Researcher: The binder covers a patch of helices and connecting loops on an RNA polymerase sigma-70 region 4 domain-containing protein from Chloroflexota.

The target sequence is: MPNISDNTLHQLDALNNWLGAVYGEGTAFGTLLLDAGFSEAEIEQIKRQHLSEFLQAVIDLMAGYTDLSNEWRNRLMVQHYGLIDGKPVALHAIGDSVGVNEHRIRQLVKKRLDLYRDPKRQAKFQYDFAAIGRRLLDNESSSQG

The starting design, a 74-residue minibinder, is: SSSRKAGKRYSEEELMEIARRYLQRALAKGYSRADALEKVRAAIRDMISELADGDAGVLAHNVAVVEEVLKELQ

Modeller: All structures and outcomes here are computed predictions, not laboratory measurements. Each variant is compared with the template, meaning the best design so far.

Researcher: The first variant has two swaps, R21->N and K39->A. In binder helix 1, R21 lies against the target's R75, like charge beside like, while K39 in helix 2 grazes target L68. What happens?

Modeller: Predicted binding is about the same, so the template stays. N21 has no lasting contact with the target, and A39 still grazes L68. Any relief from charge repulsion may be offset by the lost packing.

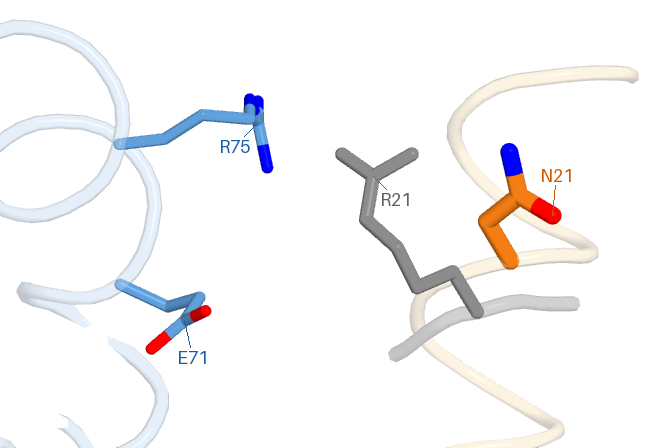
R21->N is shown near target E71 and R75, with the old side chain gray, the new one orange and target residues blue. Only one of the repeated predictions is pictured each time, with dashes for its possible hydrogen bonds; the text follows the consensus of the predictions, so the two can differ.

Researcher: What about A43->V? This helix 2 alanine rests against target L68.

Modeller: That swap is predicted to diminish binding and is dropped. The binder can no longer be placed reliably on the target, so its contacts are unknown. Valine's branched side chain may need more room than this spot offers.

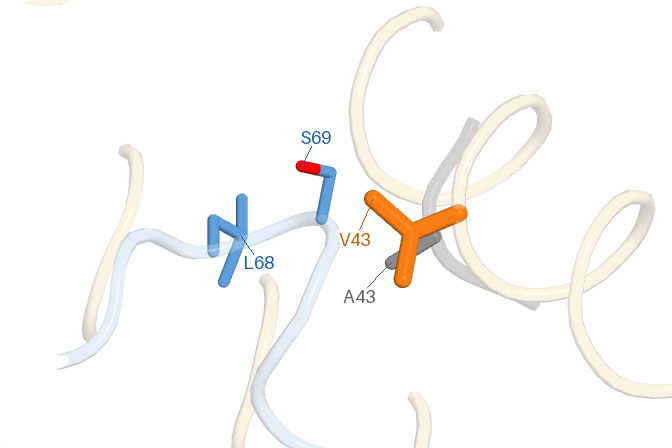
A43->V is shown beside target L68 and S69.

Researcher: Next come D46->E and D53->N. In helix 2, D46 hydrogen-bonds to target W72 and forms a salt bridge with target R73. D53, in the following loop, pairs with target R104.

Modeller: Together they are predicted to boost binding, and this variant becomes the template. E46 keeps both interactions, while N53 trades its salt bridge for a hydrogen bond to R104. Elsewhere, binder G7 gains a backbone hydrogen bond with target G99, and binder R25 meets target A63. The longer glutamate may reach its partners more comfortably, but neither swap can be credited alone.

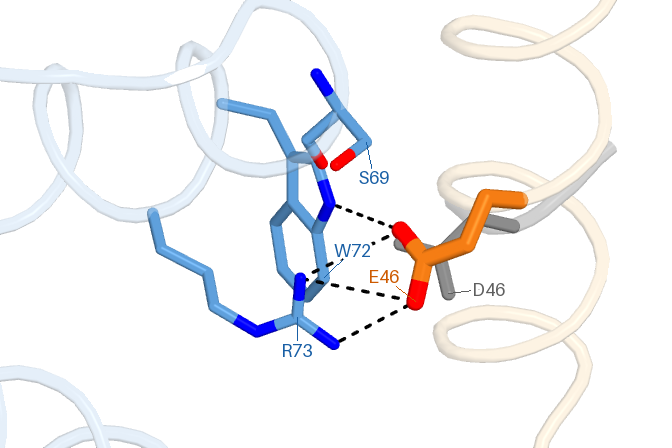
D46->E is shown with target S69, W72 and R73.

Researcher: Then take G7->S with L51->N. G7, in the binder's opening loop, makes that backbone bond, and L51 in helix 2 nestles against target W72 and V98.

Modeller: The pair is predicted to diminish binding sharply, and neither is kept. No dependable bound arrangement emerges. Asparagine probably suits the greasy patch poorly, and serine may restrict a loop shape that glycine allows. Either could be responsible.

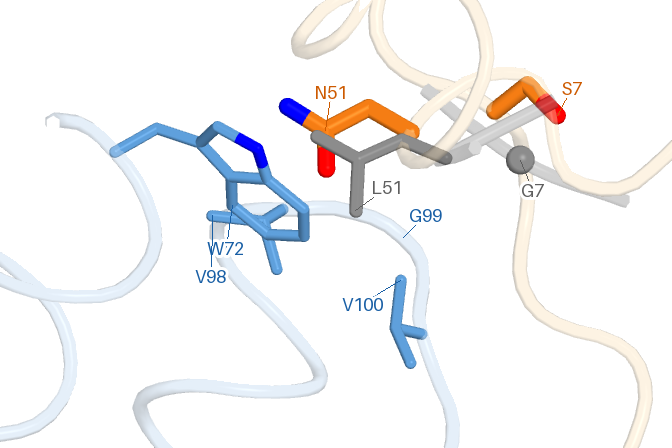
L51->N and G7->S are shown with target W72, V98, G99 and V100.

Researcher: How does Y22->L fare? The helix 1 tyrosine touches target L68 and E71 and hydrogen-bonds to the backbone of target W72.

Modeller: Leucine is predicted to boost binding and joins the template. It lies against E71, without the hydrogen bond. The contacts don't explain the gain, though a smaller side chain that favors helices may let helix 1 settle more easily.

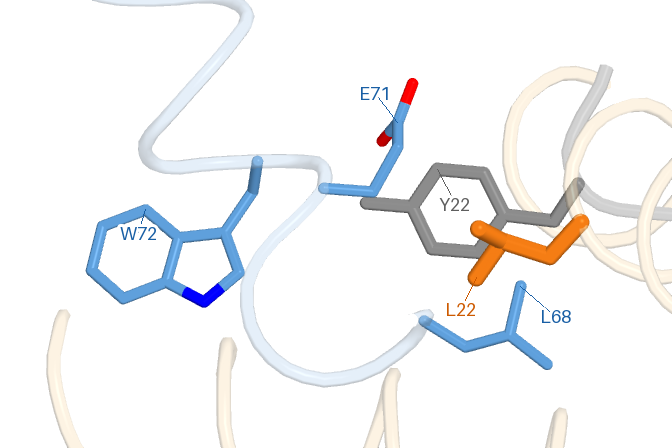
Y22->L is shown with target L68, E71 and W72.

Researcher: And A56->P, in helix 3, where the alanine makes no regular contact with the target?

Modeller: It is predicted to leave binding essentially unchanged and isn't adopted. Proline also stays clear of the target. It often disrupts helices, but is probably tolerated here because it sits at the start of one.

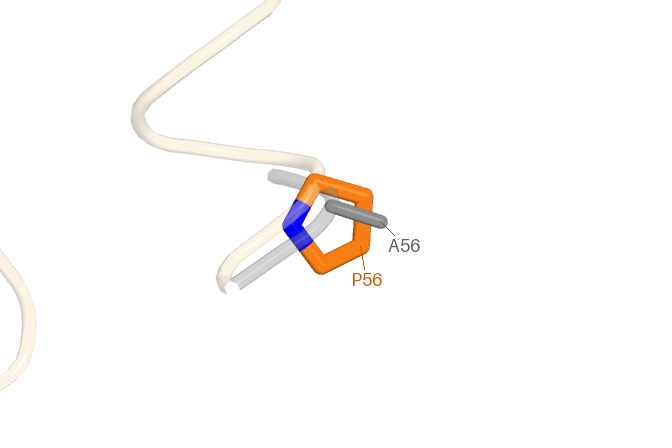
A56->P is shown, with no target residue close enough to draw.

Researcher: E46->R reverses the charge of the binder residue that bonds to target W72 and R73. What follows?

Modeller: The reversal is predicted to diminish binding, so E46 stays. Arginine touches and hydrogen-bonds to target S69 instead. That apparently fails to replace the lost interactions, and a positive charge near R73 may add repulsion.

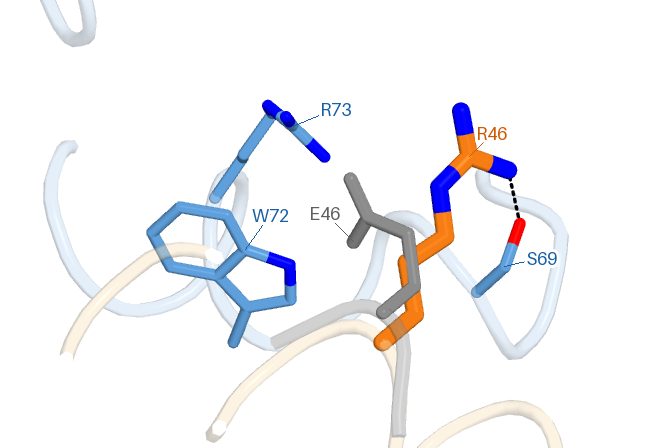
E46->R is shown with target S69, W72 and R73.

Researcher: Suppose A56->P returns alongside E68->R. Both are in binder helix 3, and neither original residue engages the target.

Modeller: Modelled binding holds level, and the template is unchanged. Neither new residue engages the target either, which probably explains why this charge reversal is tolerated.

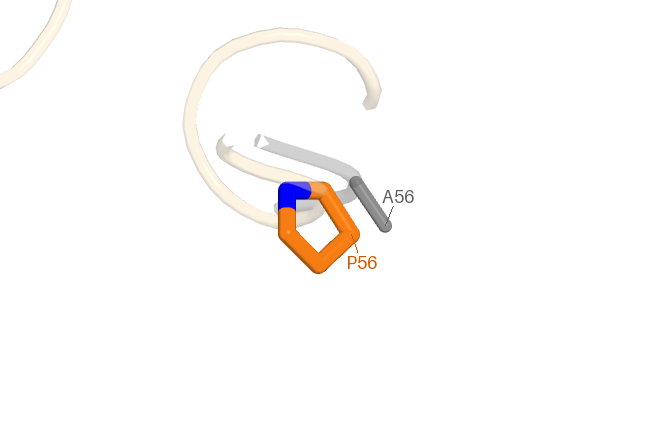
A56->P is shown in this double variant, with no target residue nearby.

Researcher: Now K5->T and G7->Y, in the opening loop. K5 forms a salt bridge with target D96 and lies along target G99, V100 and N101. G7 has its backbone bond to G99.

Modeller: This variant is predicted to diminish binding and is set aside. T5 still touches G99 and V100 but loses D96 and N101, while Y7 only skims G99. Losing the salt bridge and the backbone bond probably loosens the loop, though the two effects can't be separated.

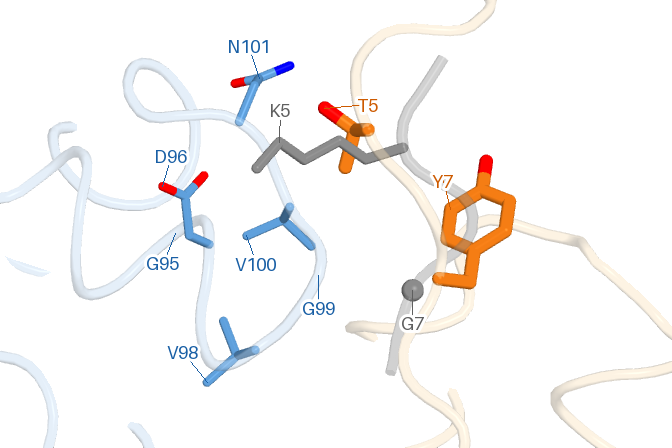
K5->T and G7->Y are shown with target residues including D96, G99, V100 and N101.

Researcher: What of S3->N with K29->A? S3 in the same loop brushes target N101, and K29 in helix 1 brushes target T66.

Modeller: Little change in binding is predicted, so neither carries forward. N3 hydrogen-bonds to N101, and A29 falls out of contact. An exposed hydrogen bond may add little because water competes for it, or a small gain and loss may cancel.

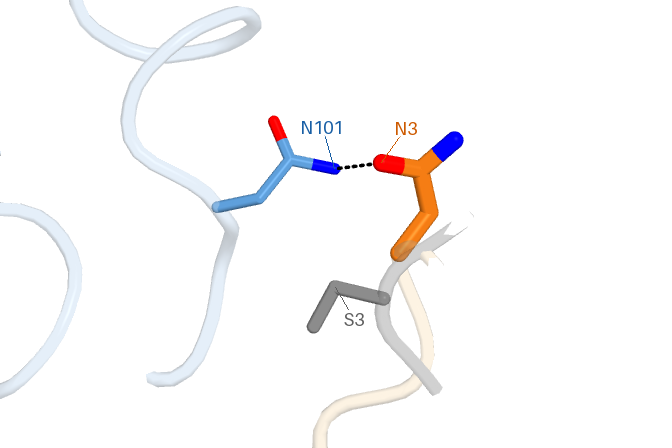
S3->N is shown beside target N101.

Researcher: Consider R25->K and E50->M. In helix 1, R25 hydrogen-bonds to the target backbone at A63 and T66 and leans on A63 and L68. In helix 2, E50 lies against target W72 and pairs with target R104.

Modeller: These swaps are predicted to diminish binding, and the template stands. K25 keeps the backbone bonds and L68 but no longer packs against A63. M50 keeps W72 but cannot form the salt bridge, and binder K5 slips off target N101. The missing charge pair is a plausible cause, although no variant isolates it.

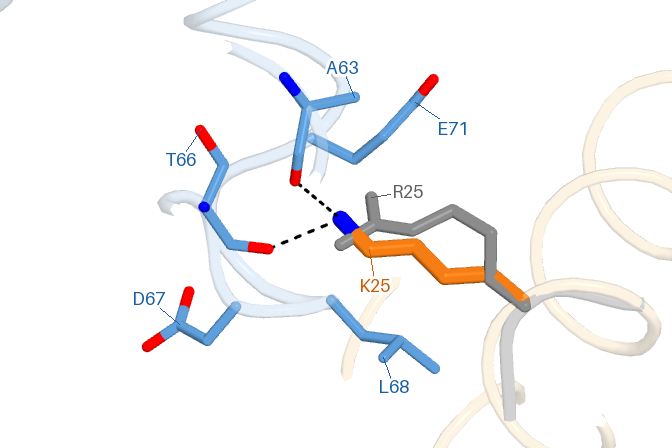
R25->K is shown with target A63, T66, D67, L68 and E71.

Researcher: E46->V puts a small hydrophobic side chain in place of the glutamate that bonds to target W72 and R73. How does it do?

Modeller: Valine is predicted to diminish binding and is discarded. It touches only target S69. Since arginine gave up the same two bonds, the likely lesson is that this position needs an acid.

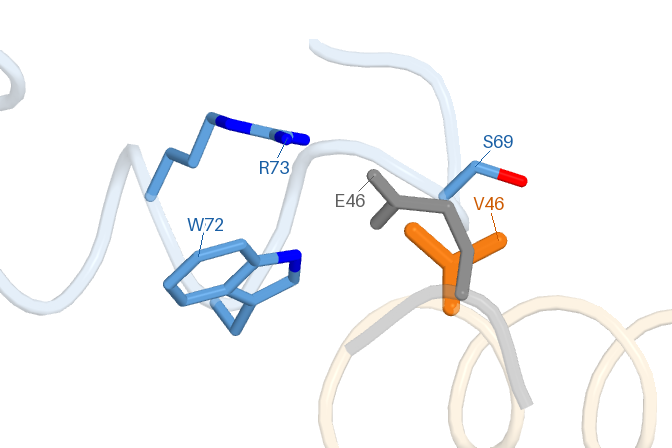
E46->V is shown with target S69, W72 and R73.

Researcher: Next are S1->M and A43->W. S1, at the binder's tip, has no stable partner on the target, while A43 now sits against target L68 and S69.

Modeller: The combination is predicted to diminish binding greatly, so it isn't kept. M1 remains free, and W43 touches the same two residues. Binder K29 now meets L68, but binder G7 loses its bond to target G99. This suggests that the large ring shifts the whole binder, although S1->M isn't tested separately.

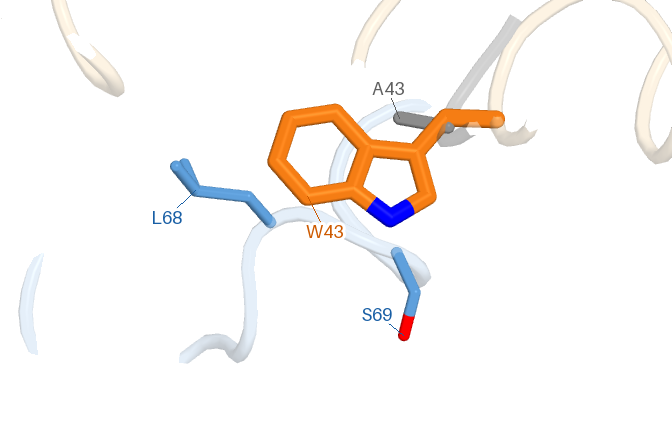
A43->W is shown with target L68 and S69.

Researcher: And A43->F alone, at that same spot against target L68 and S69?

Modeller: Phenylalanine, too, is predicted to diminish binding severely, and A43 remains. The binder's placement becomes uncertain. With valine unfavorable and both aromatic variants much more so, helix 2 probably approaches too closely here to accept a larger side chain.

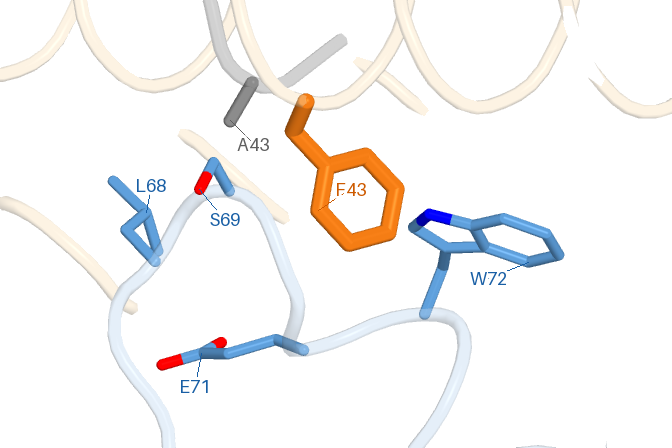
A43->F is shown with target L68, S69, E71 and W72.

Researcher: What about R25->I with D55->S? R25 bonds to the target backbone at A63 and T66 and touches A63 and L68. D55, in the loop before helix 3, has no consistent target contact.

Modeller: This pair is predicted to boost binding, and both enter the template. I25 fits against target A63, L68 and E71, while S55 stays off the interface. Binder K29 now hydrogen-bonds to the target backbone at G64 and T66, and binder K5 loses target N101. Isoleucine may supply compact hydrophobic packing while K29 takes over the polar role, though D55->S could contribute too.

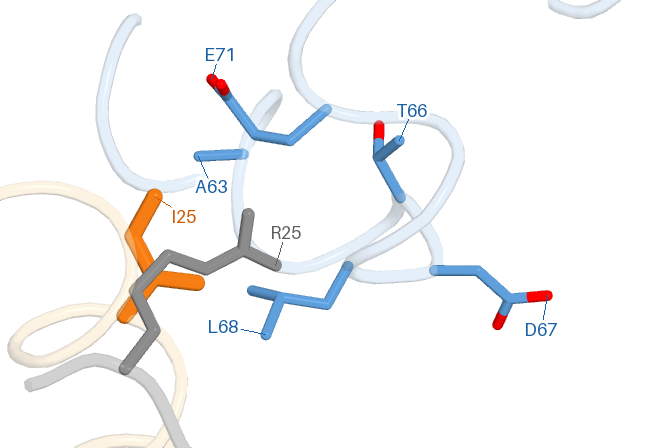
R25->I is shown with target A63, T66, D67, L68 and E71.

Researcher: How about K71->A? This lysine in binder helix 3 makes no sustained contact with the target.

Modeller: The swap is predicted to leave binding much as it was, and isn't retained. Alanine finds no partner either, so the charge there appears to matter little.

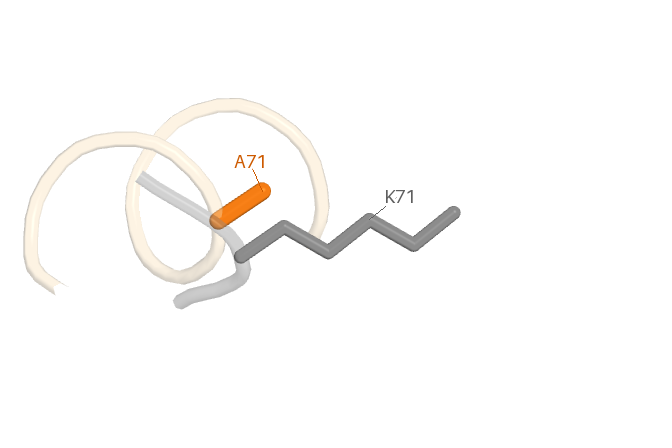
K71->A is shown, with no target residue within drawing range.

Researcher: And V63->I, another binder helix 3 position off the interface?

Modeller: Expected binding is about equal, so the template keeps valine. Isoleucine also stays out of contact, and the binder seems to accommodate its extra carbon.

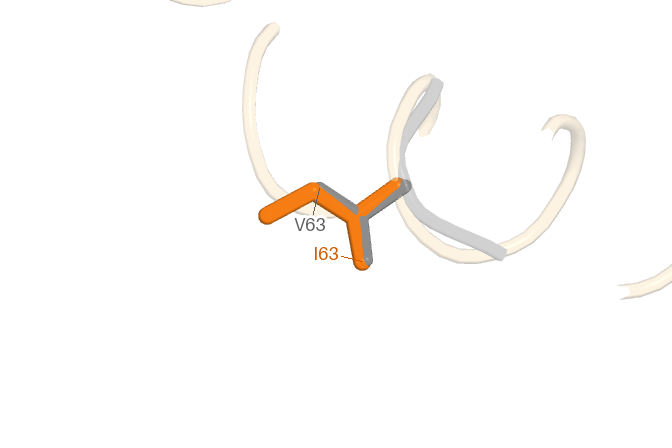
V63->I is shown, with no target residue near enough to include.

Researcher: M47->W enlarges the helix 2 methionine that rests on target W72. What is the result?

Modeller: It is predicted to diminish binding substantially, and M47 stays. W47 still touches W72, but binder E46 loses its hydrogen bond to that residue, and binder K8 loses a backbone bond with target V98. The rigid ring probably crowds a space that flexible methionine fills without disturbing its neighbors.

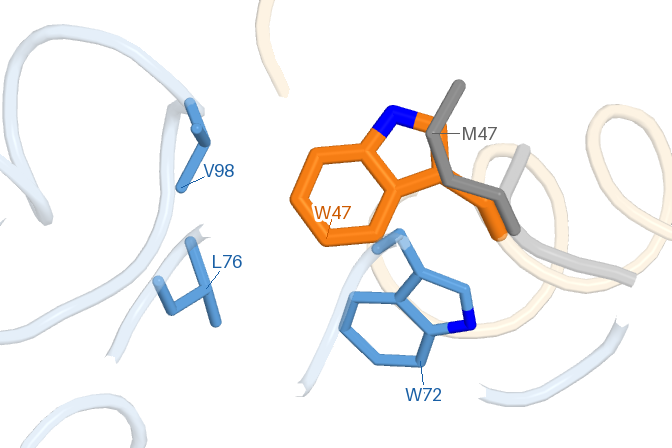
M47->W is shown with target W72, L76 and V98.

Researcher: Then take L22->D with M47->R. In the template, L22 lies against target L68 and E71, and M47 against target W72.

Modeller: These swaps are predicted to diminish binding by a wide margin, and neither is kept. D22 retains only L68, while R47 still touches W72. Along helix 1, binder R21, I25 and K29 lose their contacts with target R75, A63 and G64, respectively. Aspartate may repel E71, and burying either new charge is probably costly, but the blame can't be divided.

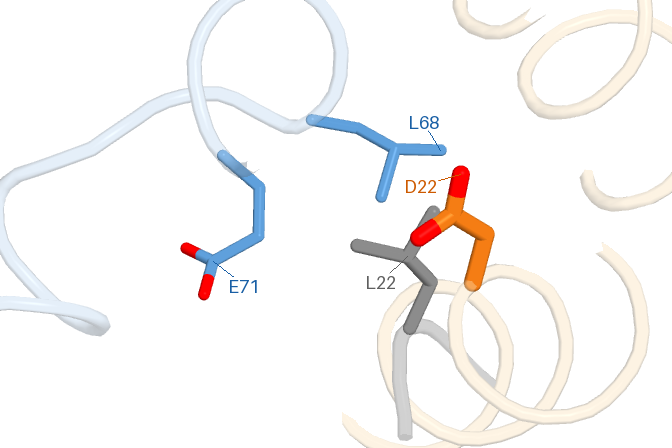
L22->D is shown with target L68 and E71.

Researcher: Which design comes out best overall?

Modeller: It carries Y22->L, R25->I, D46->E, D53->N and D55->S. Together these are predicted to boost binding greatly over the start, and the interface is modelled with confidence.

Its sequence is: SSSRKAGKRYSEEELMEIARRLLQIALAKGYSRADALEKVRAAIREMISELANGSAGVLAHNVAVVEEVLKELQ

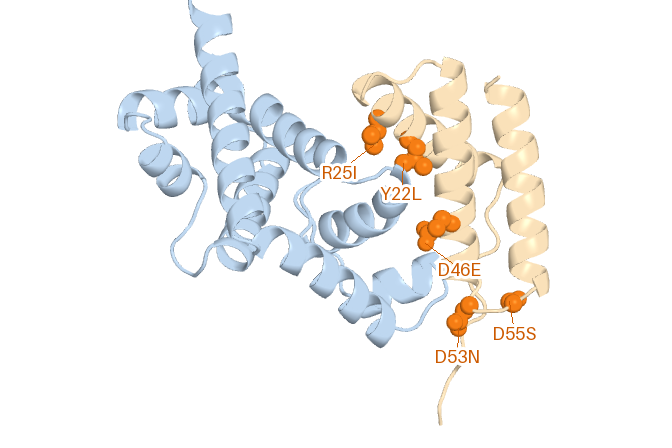
The whole final complex is shown with the target pale blue, the binder pale orange and side chains that differ from the start as orange spheres.

Researcher: So what does this target want from a binder?

Modeller: The predictions favor modestly sized hydrophobic side chains around the target's L68 and W72. From binder helix 1, L22 and I25 cover target L68 and E71, with K29 reaching the target backbone and R21 pairing with E71. From helix 2, a small A43 sits against L68, flexible M47 meets W72, and L51 spans W72 and target V98.

Around that center, they favor complementary charges: binder E46 for target R73 and the hydrogen bond to W72, binder E50 for target R104, and binder K5 for target D96. They also favor keeping G7, with the opening loop close enough for backbone bonding near target V98 and G99. Support for binder positions 5, 7, 25, 50 and 51 is less direct, since it comes from paired swaps.

The predictions argue against enlarging binder position 43, putting tryptophan at 47 or removing the acid at 46. Paired swaps also caution against charged or polar replacements at 22, 47 and 51. The swaps tried in helix 3, away from the target, make little difference to predicted binding.